Shaping a minibinder against a DUF7768 protein

The target is a DUF7768 domain-containing protein: MHRNSEGYADPTAGAAMQRILYQQYIERQKKRNAYKNRRKIYVASRYAGDIEENVQAAIRYCRRVIEAGYMPIASHLLYPQMLNDSDVEEREIGLMFGLALLRMCDEVWVFGEISRGMAEEIKEAKERKKTLRYFREETT

The starting design is a minibinder of 82 residues: SDPIPKTFDEEVAAAERRMREALEDPDFGDPSPEGAAASRSTAFDLYFIAIRLAGTGKLTREQGRELFRLLFEVEEILAAAR

This is the structural model for those sequences.
């Protein structure tokens, strides 16, 4: 003889279920807050030179940041769509915009050999006392 | 529910609309600790939309300039609020 769900309808079972549902709600709110507060990592890598190769490398570096559980900010993946890096004035605007984004990030991760543009980013990070982490180009 | 973008141009238009909505939000740029955190989270969400669209390789130069202009205005509000 098997008792079914009607035997579970007492007030004590209802209170236990309400506590379980409340705990699930709390866990969902924690996850939402974790996404909102996910650390933002400014990705510093070279752009000039072999632009196509450097863009592909930057995408790989962004994936490494994502896999570490953080949000990558890669201004040099955005600039080529809007600004001509070969134009001195437009390149300068792009660098200033990148520094603004860097100031909002939690950490700066530097990949590969340091270019002049990256040196400016590293200098800004040091002045702002941002955590700097250095990685070798295409680290295994 | 609301329109789902059916083309890439519609995705771009939707991104521009979201950025304009942030610019028009009276609470955006609020300097209180909670307001600042929410505003920064919104700005990074909008930046992430722009970088995703740029990463497709499908943006025209005109589309990219408008997204960049709107994103720059968003960051200007945050810089001023600090």
């Amino acid at each position: 003889m098997h008792r079914n769900s009607e035997g579970y309808a007492d007030p004590t079972a209802g209170a236990a279920m309400q506590r379980i549902l409340y705990q699930q709600y709390i866990e969902r709110q924690k996850k939402r807050n974790a996404y909102k507060n996910r650390r933002k990592i400014y990705v510093a890598s070279r752009y000039a030179g072999d632009i196509e190769e450097n863009v592909q490398a930057a995408i790989r570096y962004c994936r490494r940041v994502i896999e570490a559980g953080y949000m990558p900010i890669a201004s040099h993946l955005l600039y080529p769509q809007m600004l001509n890096d070969s134009d001195v004035e437009e390149r300068e605007i792009g660098l200033m915009f990148g520094l603004a984004l860097l100031r909002m990030c939690d950490e700066v991760w530097v990949f590969g050999e340091i270019s002049r543009g990256m040196a400016e980013e590293i200098k800004e990070a040091k002045e702002r006392k941002k955590t700097l982490r250095y990685f070798r180009e295409e680290t295994t | 529910s609301d329109p789902i973008p059916k083309t890439f141009d519609e995705e771009v238009a939707a991104a521009e609309r979201r950025m304009r909505e942030a610019l028009e939000d009276p609470d955006f740029g609020d300097p209180s600790p909670e307001g600042a955190a929410a505003s920064r989270s919104t700005a990074f969400d909008l930046y992430f939309i722009a970088i995703r669209l740029a990463g497709t390789g499908k943006l025209t130069r005109e589309q990219g300039r408008e997204l960049f202009r709107l994103l720059f205005e968003v960051e200007e509000i945050l810089a001023a609020a600090r």

The site is a largely hydrophobic patch, formed by target M71 and I73 on a strand and L78, M82, F97, L101 and M104 on helices. Charged target residues, including K40, E90 and D106, lie around it. The binder covers this patch with its second and third helices.

All structures and outcomes here come from computer prediction, with nothing measured in a lab. Each trial makes a change to the best design so far, called the reference, which at first is the starting design.

Trial 1. Problem: G64L adds a side chain on binder helix 3, where glycine only grazes target M82. How does the variant's predicted affinity compare with that of the reference?

Solution: It falls short. No reliable pose emerges, so the new contacts are unknown, but there may be little room for a bulky side chain here.

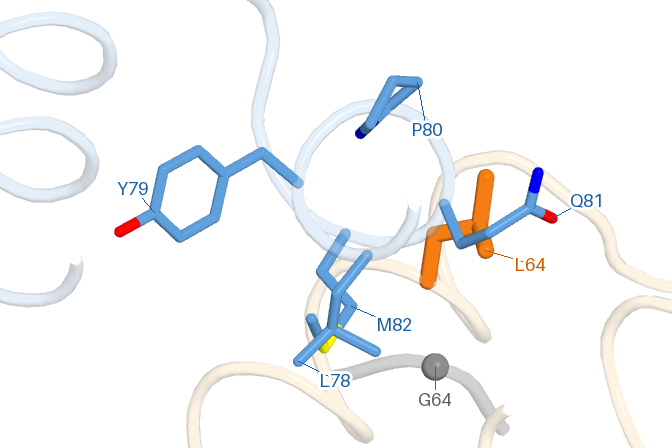
G64L is laid onto the earlier design's pose near target L78, Q81 and M82, with the old residue gray, the new one orange and target residues blue. The close-ups each come from a single predicted structure, whose polar contacts are dashed; the text follows the consensus of the predictions, so the two can differ.

Trial 2. Problem: L78A trims a leucine on binder helix 3 that rests against target M104. Would this variant bind better or worse?

Solution: Better, by prediction, and L78A joins the reference. Alanine only brushes target M104, which suggests that leucine is more bulk than this spot comfortably holds.

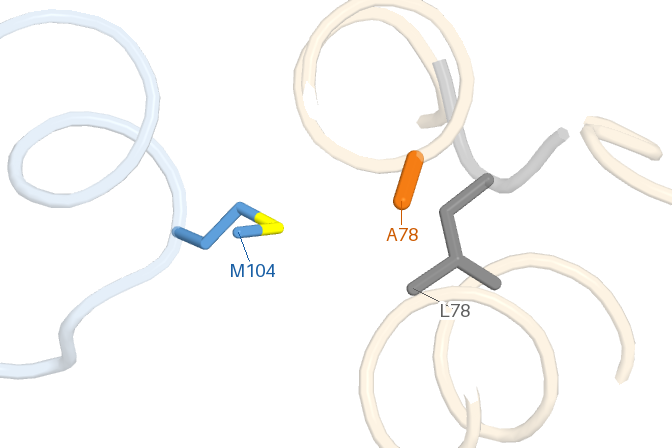
L78A is shown beside target M104.

Trial 3. Problem: F48I replaces a ring on binder helix 2 that lies against target M71 and I73. Would it compromise the binder's hold?

Solution: Yes, the predicted hold is far weaker, and the binder cannot be placed with confidence. Isoleucine is still hydrophobic, so the likely loss is the ring's reach and flat face against the target strand.

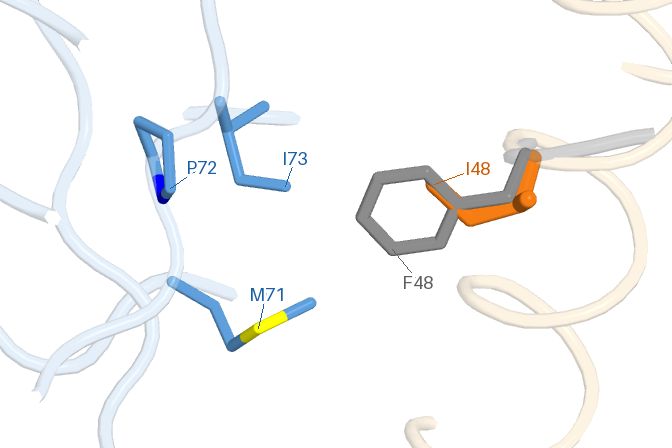
F48I is laid onto the earlier design's pose beside target M71, P72 and I73.

Trial 4. Problem: F44S puts serine on binder helix 2, where phenylalanine nestles among target K40, I73, M104 and C105. How does the expected affinity compare?

Solution: It falls far below the reference, with no dependable pose. A small polar side chain probably leaves this mostly greasy hollow unfilled.

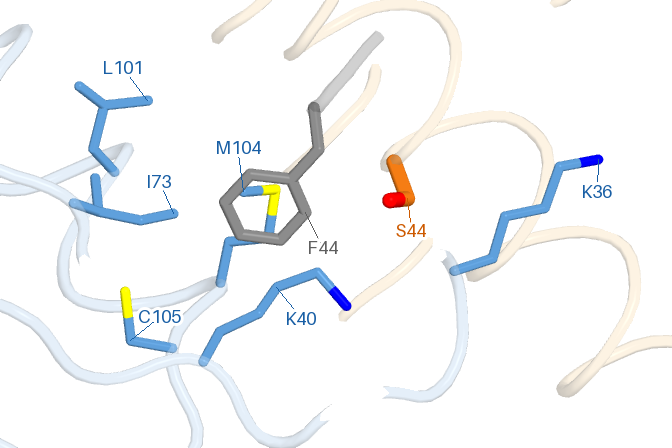
F44S is shown with target K40, I73, M104 and C105.

Trial 5. Problem: F48V puts valine in place of the binder ring that covers target M71 and I73. Is binding expected to be better or worse?

Solution: Far worse, and the modelled placement is uncertain. Like isoleucine, valine branches close to the backbone, so it probably cannot span the same surface.

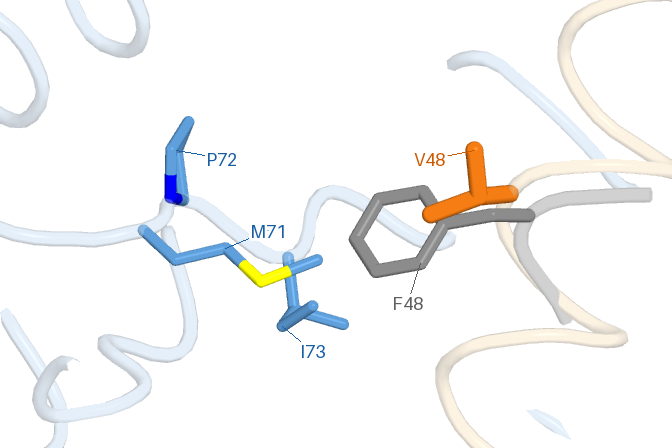
F48V is shown against target M71, P72 and I73.

Trial 6. Problem: R40L swaps out an arginine on binder helix 2 that leans on target M104 in the current reference. Would the hold suffer?

Solution: Yes, it is predicted to loosen. Leucine might seem a natural partner for methionine, and without a trustworthy pose the contacts offer no explanation. Arginine's length or charge may matter.

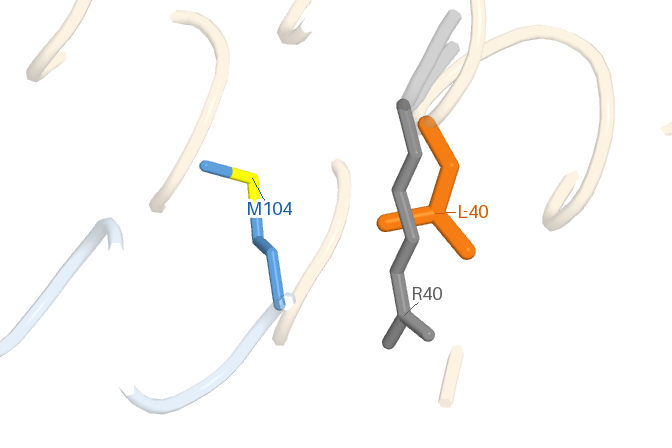
R40L is shown next to target M104.

Trial 7. Problem: F44M places methionine where the binder's phenylalanine meets target K40, I73, M104 and C105. Where does its affinity stand against the reference?

Solution: It is computed to be far lower, and no clear pose forms. Methionine is large and nonpolar but flexible, so this hollow seems to prefer the shape of a rigid ring.

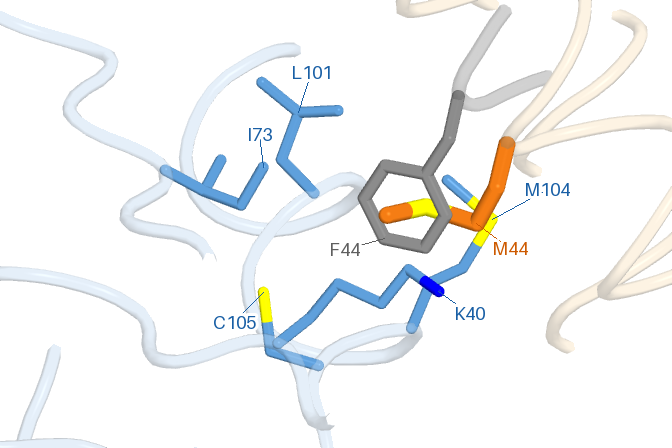
F44M is shown among target K40, I73, L101, M104 and C105.

Trial 8. Problem: R82Q changes the binder's terminal residue, a loop arginine close to target R128. Would the variant bind better or worse?

Solution: Far better in the prediction, and R82Q is carried forward with L78A. Binder Q82 settles against target M104. Binder R40 regains its starting salt bridge to target D106 and hydrogen bond to the M104 backbone, though it also nears the positive target K40. Removing the repulsion between two arginines plausibly lets this end of the binder sit more snugly.

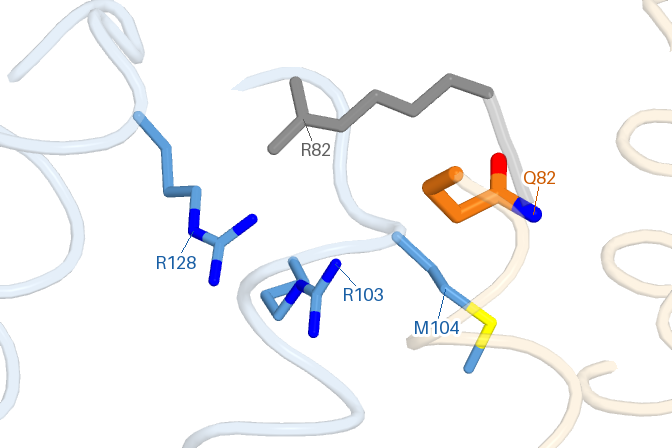
R82Q is shown with target R103, M104 and R128.

Trial 9. Problem: Y47M replaces a tyrosine on binder helix 2 that contacts target I73, L78 and L101 and hydrogen bonds to the backbone of target A74. Is the hold likely to weaken?

Solution: Yes, the modelled hold weakens sharply. Methionine keeps only target L101, and binder F48 loses touch with target I73. The ring and its hydrogen bond vanish together, so either or both could account for the drop.

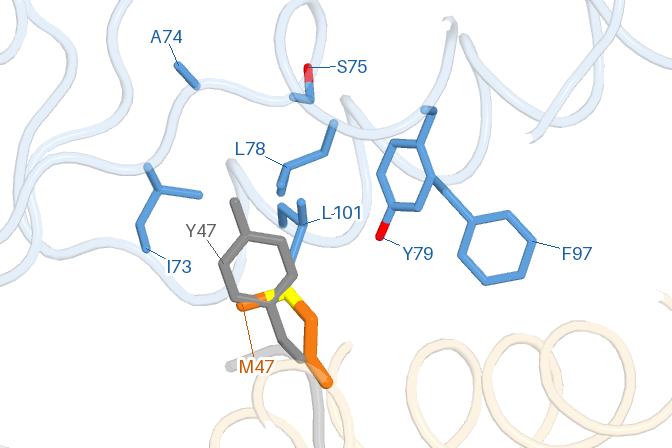
Y47M is shown with target I73, A74, L78 and L101.

Trial 10. Problem: A78N puts asparagine on binder helix 3, where alanine now sits against target M104. How does the predicted affinity compare?

Solution: It trails the reference by a wide margin, with no reliable pose. A polar amide is probably costly to bury against methionine. Since alanine also beats leucine, the position appears to suit something both small and nonpolar.

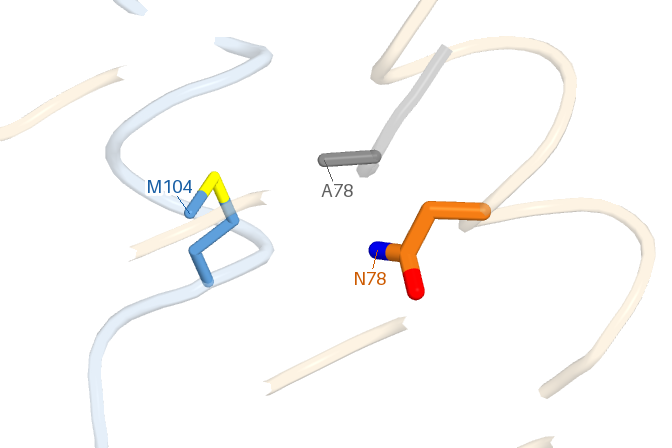
A78N is shown beside target M104.

Trial 11. Problem: A79E adds a negative charge on binder helix 3, where alanine touches target A100 and R103. Does the variant bind better or worse?

Solution: Worse, according to the prediction. Glutamate contacts target R103 and M104 and forms a salt bridge with R128, but binder R40, A43 and Q82 all stop packing against target M104. The new charge pair apparently does not repay the disturbed packing.

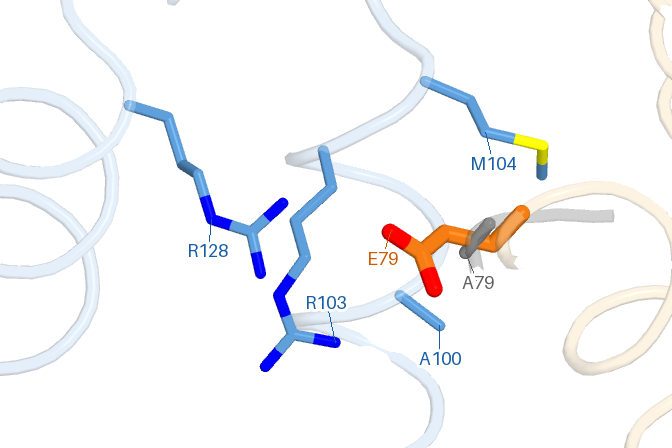
A79E is shown with target A100, R103, M104 and R128.

Trial 12. Problem: F48I returns on a reference that now includes R82Q, with the binder's ring still against target M71 and I73. Would it compromise the hold here?

Solution: Yes, the predicted loss is again large. Isoleucine scarcely reaches target M71, and binder R40 loses its links to target D106 and the M104 backbone. A poor fit at the strand seems to unsettle contacts farther along the helix.

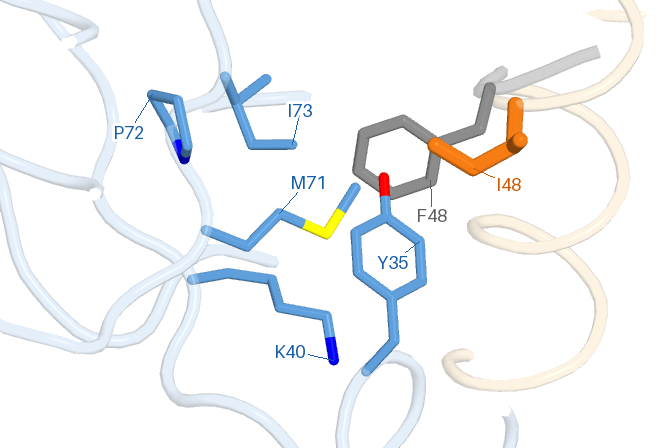
F48I is shown with target K40, M71, P72 and I73.

Trial 13. Problem: L71F introduces a ring on binder helix 3, where leucine lies against target F97. How does its affinity compare with the reference?

Solution: It is predicted to be much lower. The ring touches target F97 and L101, while binder E75 trades packing against L101 for a hydrogen bond to its backbone and a contact with target A100. Binder R40 no longer rests on target M104. The extra bulk may push its neighbors out of a better arrangement.

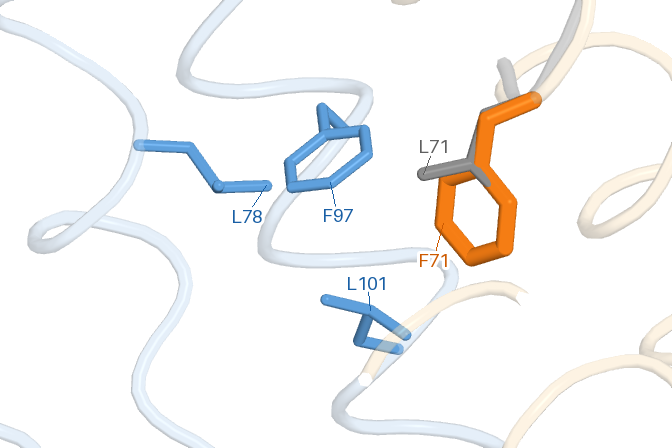
L71F is shown near target L78, F97 and L101.

Trial 14. Problem: I51V shortens an isoleucine on binder helix 2 that contacts target L78. Should we expect better or worse binding?

Solution: Better binding is predicted, and I51V joins L78A+R82Q in the reference. Valine keeps the contact with target L78, and binder Y47 now also reaches target F97. Losing one carbon may let the helix settle closer.

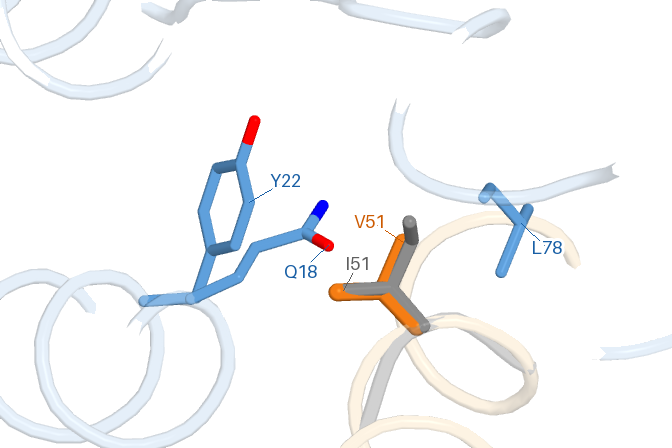
I51V is shown near target Q18, Y22 and L78, with the old binder laid onto the new pose.

Trial 15. Problem: G64I places isoleucine where the binder's glycine lightly brushes target M82. Would that loosen the hold?

Solution: Yes, the computed hold is weaker. Isoleucine does pack against target M82, but binder F68 shifts toward target L78 and away from L83, I93 and F97. As with leucine, bulk here may act as a wedge.

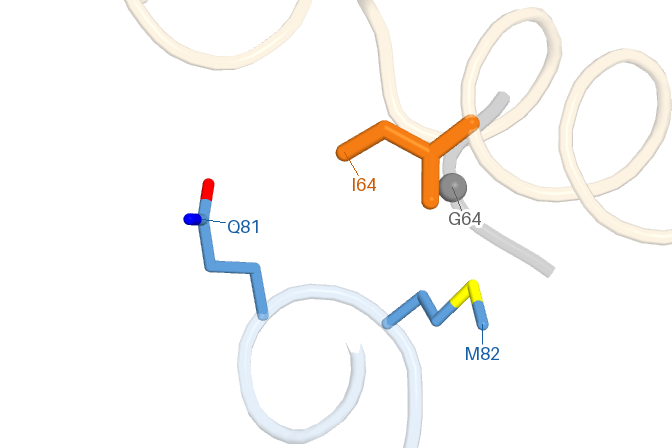
G64I is shown beside target Q81 and M82.

Trial 16. Problem: F44V substitutes valine for the binder ring seated among target K40, I73, M104 and C105. How does the modelled affinity compare?

Solution: It falls far short of the reference. Valine touches only target K40 and M71. Binder V51 gains target Q18, but binder R40 loses its packing against target M104, and binder D45 its salt bridge with target K36. Together with serine and methionine, this points to a need for the ring.

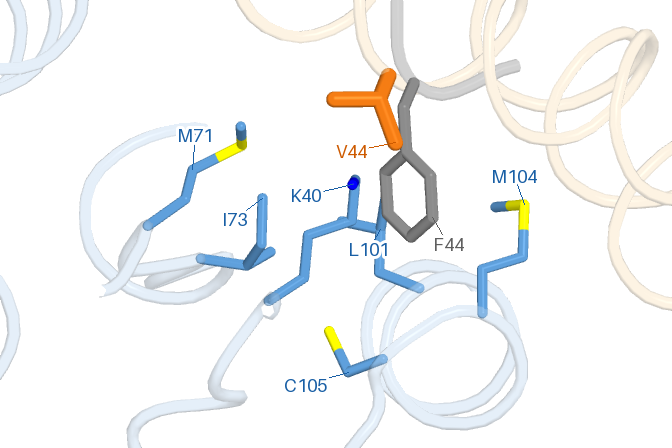
F44V is shown with target K40, M71, I73, M104 and C105.

Trial 17. Problem: Y47V replaces the binder tyrosine that now spans target I73, L78, F97 and L101 and bonds to the A74 backbone. Would binding be better or worse?

Solution: Far worse, as predicted. Valine retains only target L101, and binder F48, F72 and A78 lose target I73, I93 and M104, respectively. Tyrosine probably ties the strand and helix sides of the site together in a way neither valine nor methionine can.

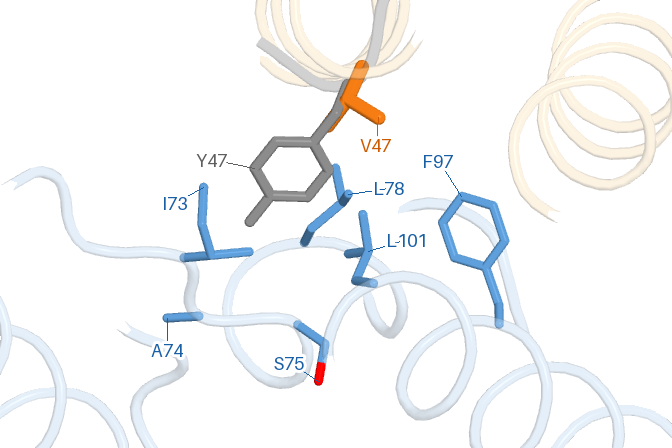
Y47V is shown with target I73, A74, L78, F97 and L101.

Trial 18. Problem: E75R reverses a charge on binder helix 3, where glutamate lies along target F97, L101 and M104. Is the hold likely to suffer?

Solution: Yes, the predicted hold drops steeply, and the binder has no dependable placement. Glutamate makes no salt bridge here, so the contacts leave the cause open. Arginine may be too long, or unwelcome near the target's positive residues.

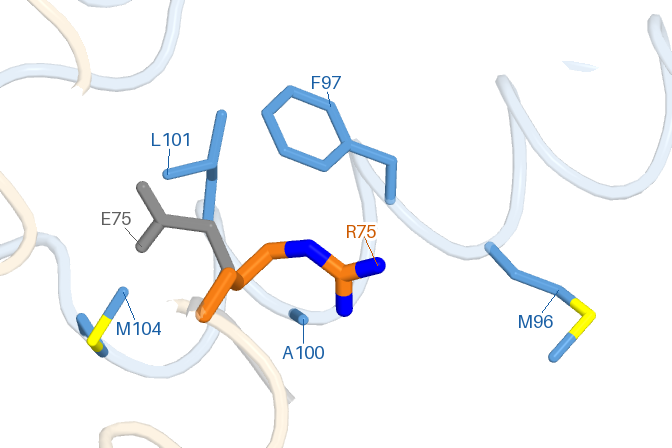
E75R is shown with target F97, A100, L101 and M104.

The best design overall is I51V+L78A+R82Q, which has a confidently modelled interface and is predicted to bind far better than the start: SDPIPKTFDEEVAAAERRMREALEDPDFGDPSPEGAAASRSTAFDLYFIAVRLAGTGKLTREQGRELFRLLFEVEEIAAAAQ

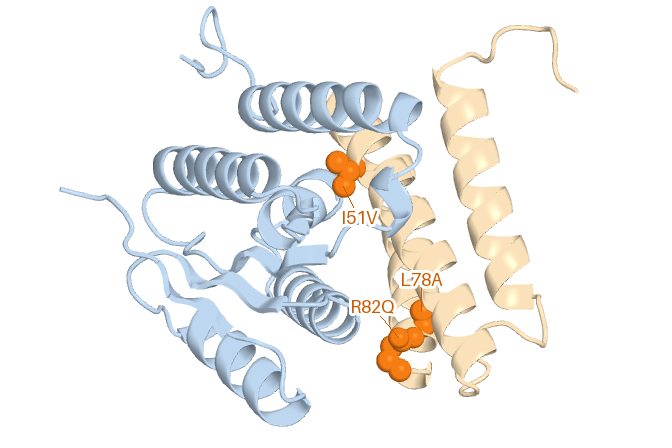
The whole final complex is shown with the target pale blue, the binder pale orange and the side chains of I51V+L78A+R82Q as orange spheres.

For this target, the predictions favor an aromatic core on binder helix 2. Binder F44 fills the hollow by target I73 and M104, binder Y47 spans the site and bonds to the target A74 backbone, and binder F48 covers target M71 and I73. Every replacement tried at these positions is heavily penalized, even the hydrophobic ones, though other aromatic residues are untested. On helix 3, binder F68, L71, F72 and E75 gather around target F97, with leucine preferred to phenylalanine at 71 and glutamate to arginine at 75.

Around that core, the predictions favor small binder residues: valine at 51, glycine at 64 and alanine at 78 and 79. At the rim they favor arginine at binder 40, within reach of target D106, and neutral glutamine at binder 82. They argue against a positive charge facing target R128, a polar amide at binder 78, and added bulk that wins a local contact while neighboring side chains lose theirs.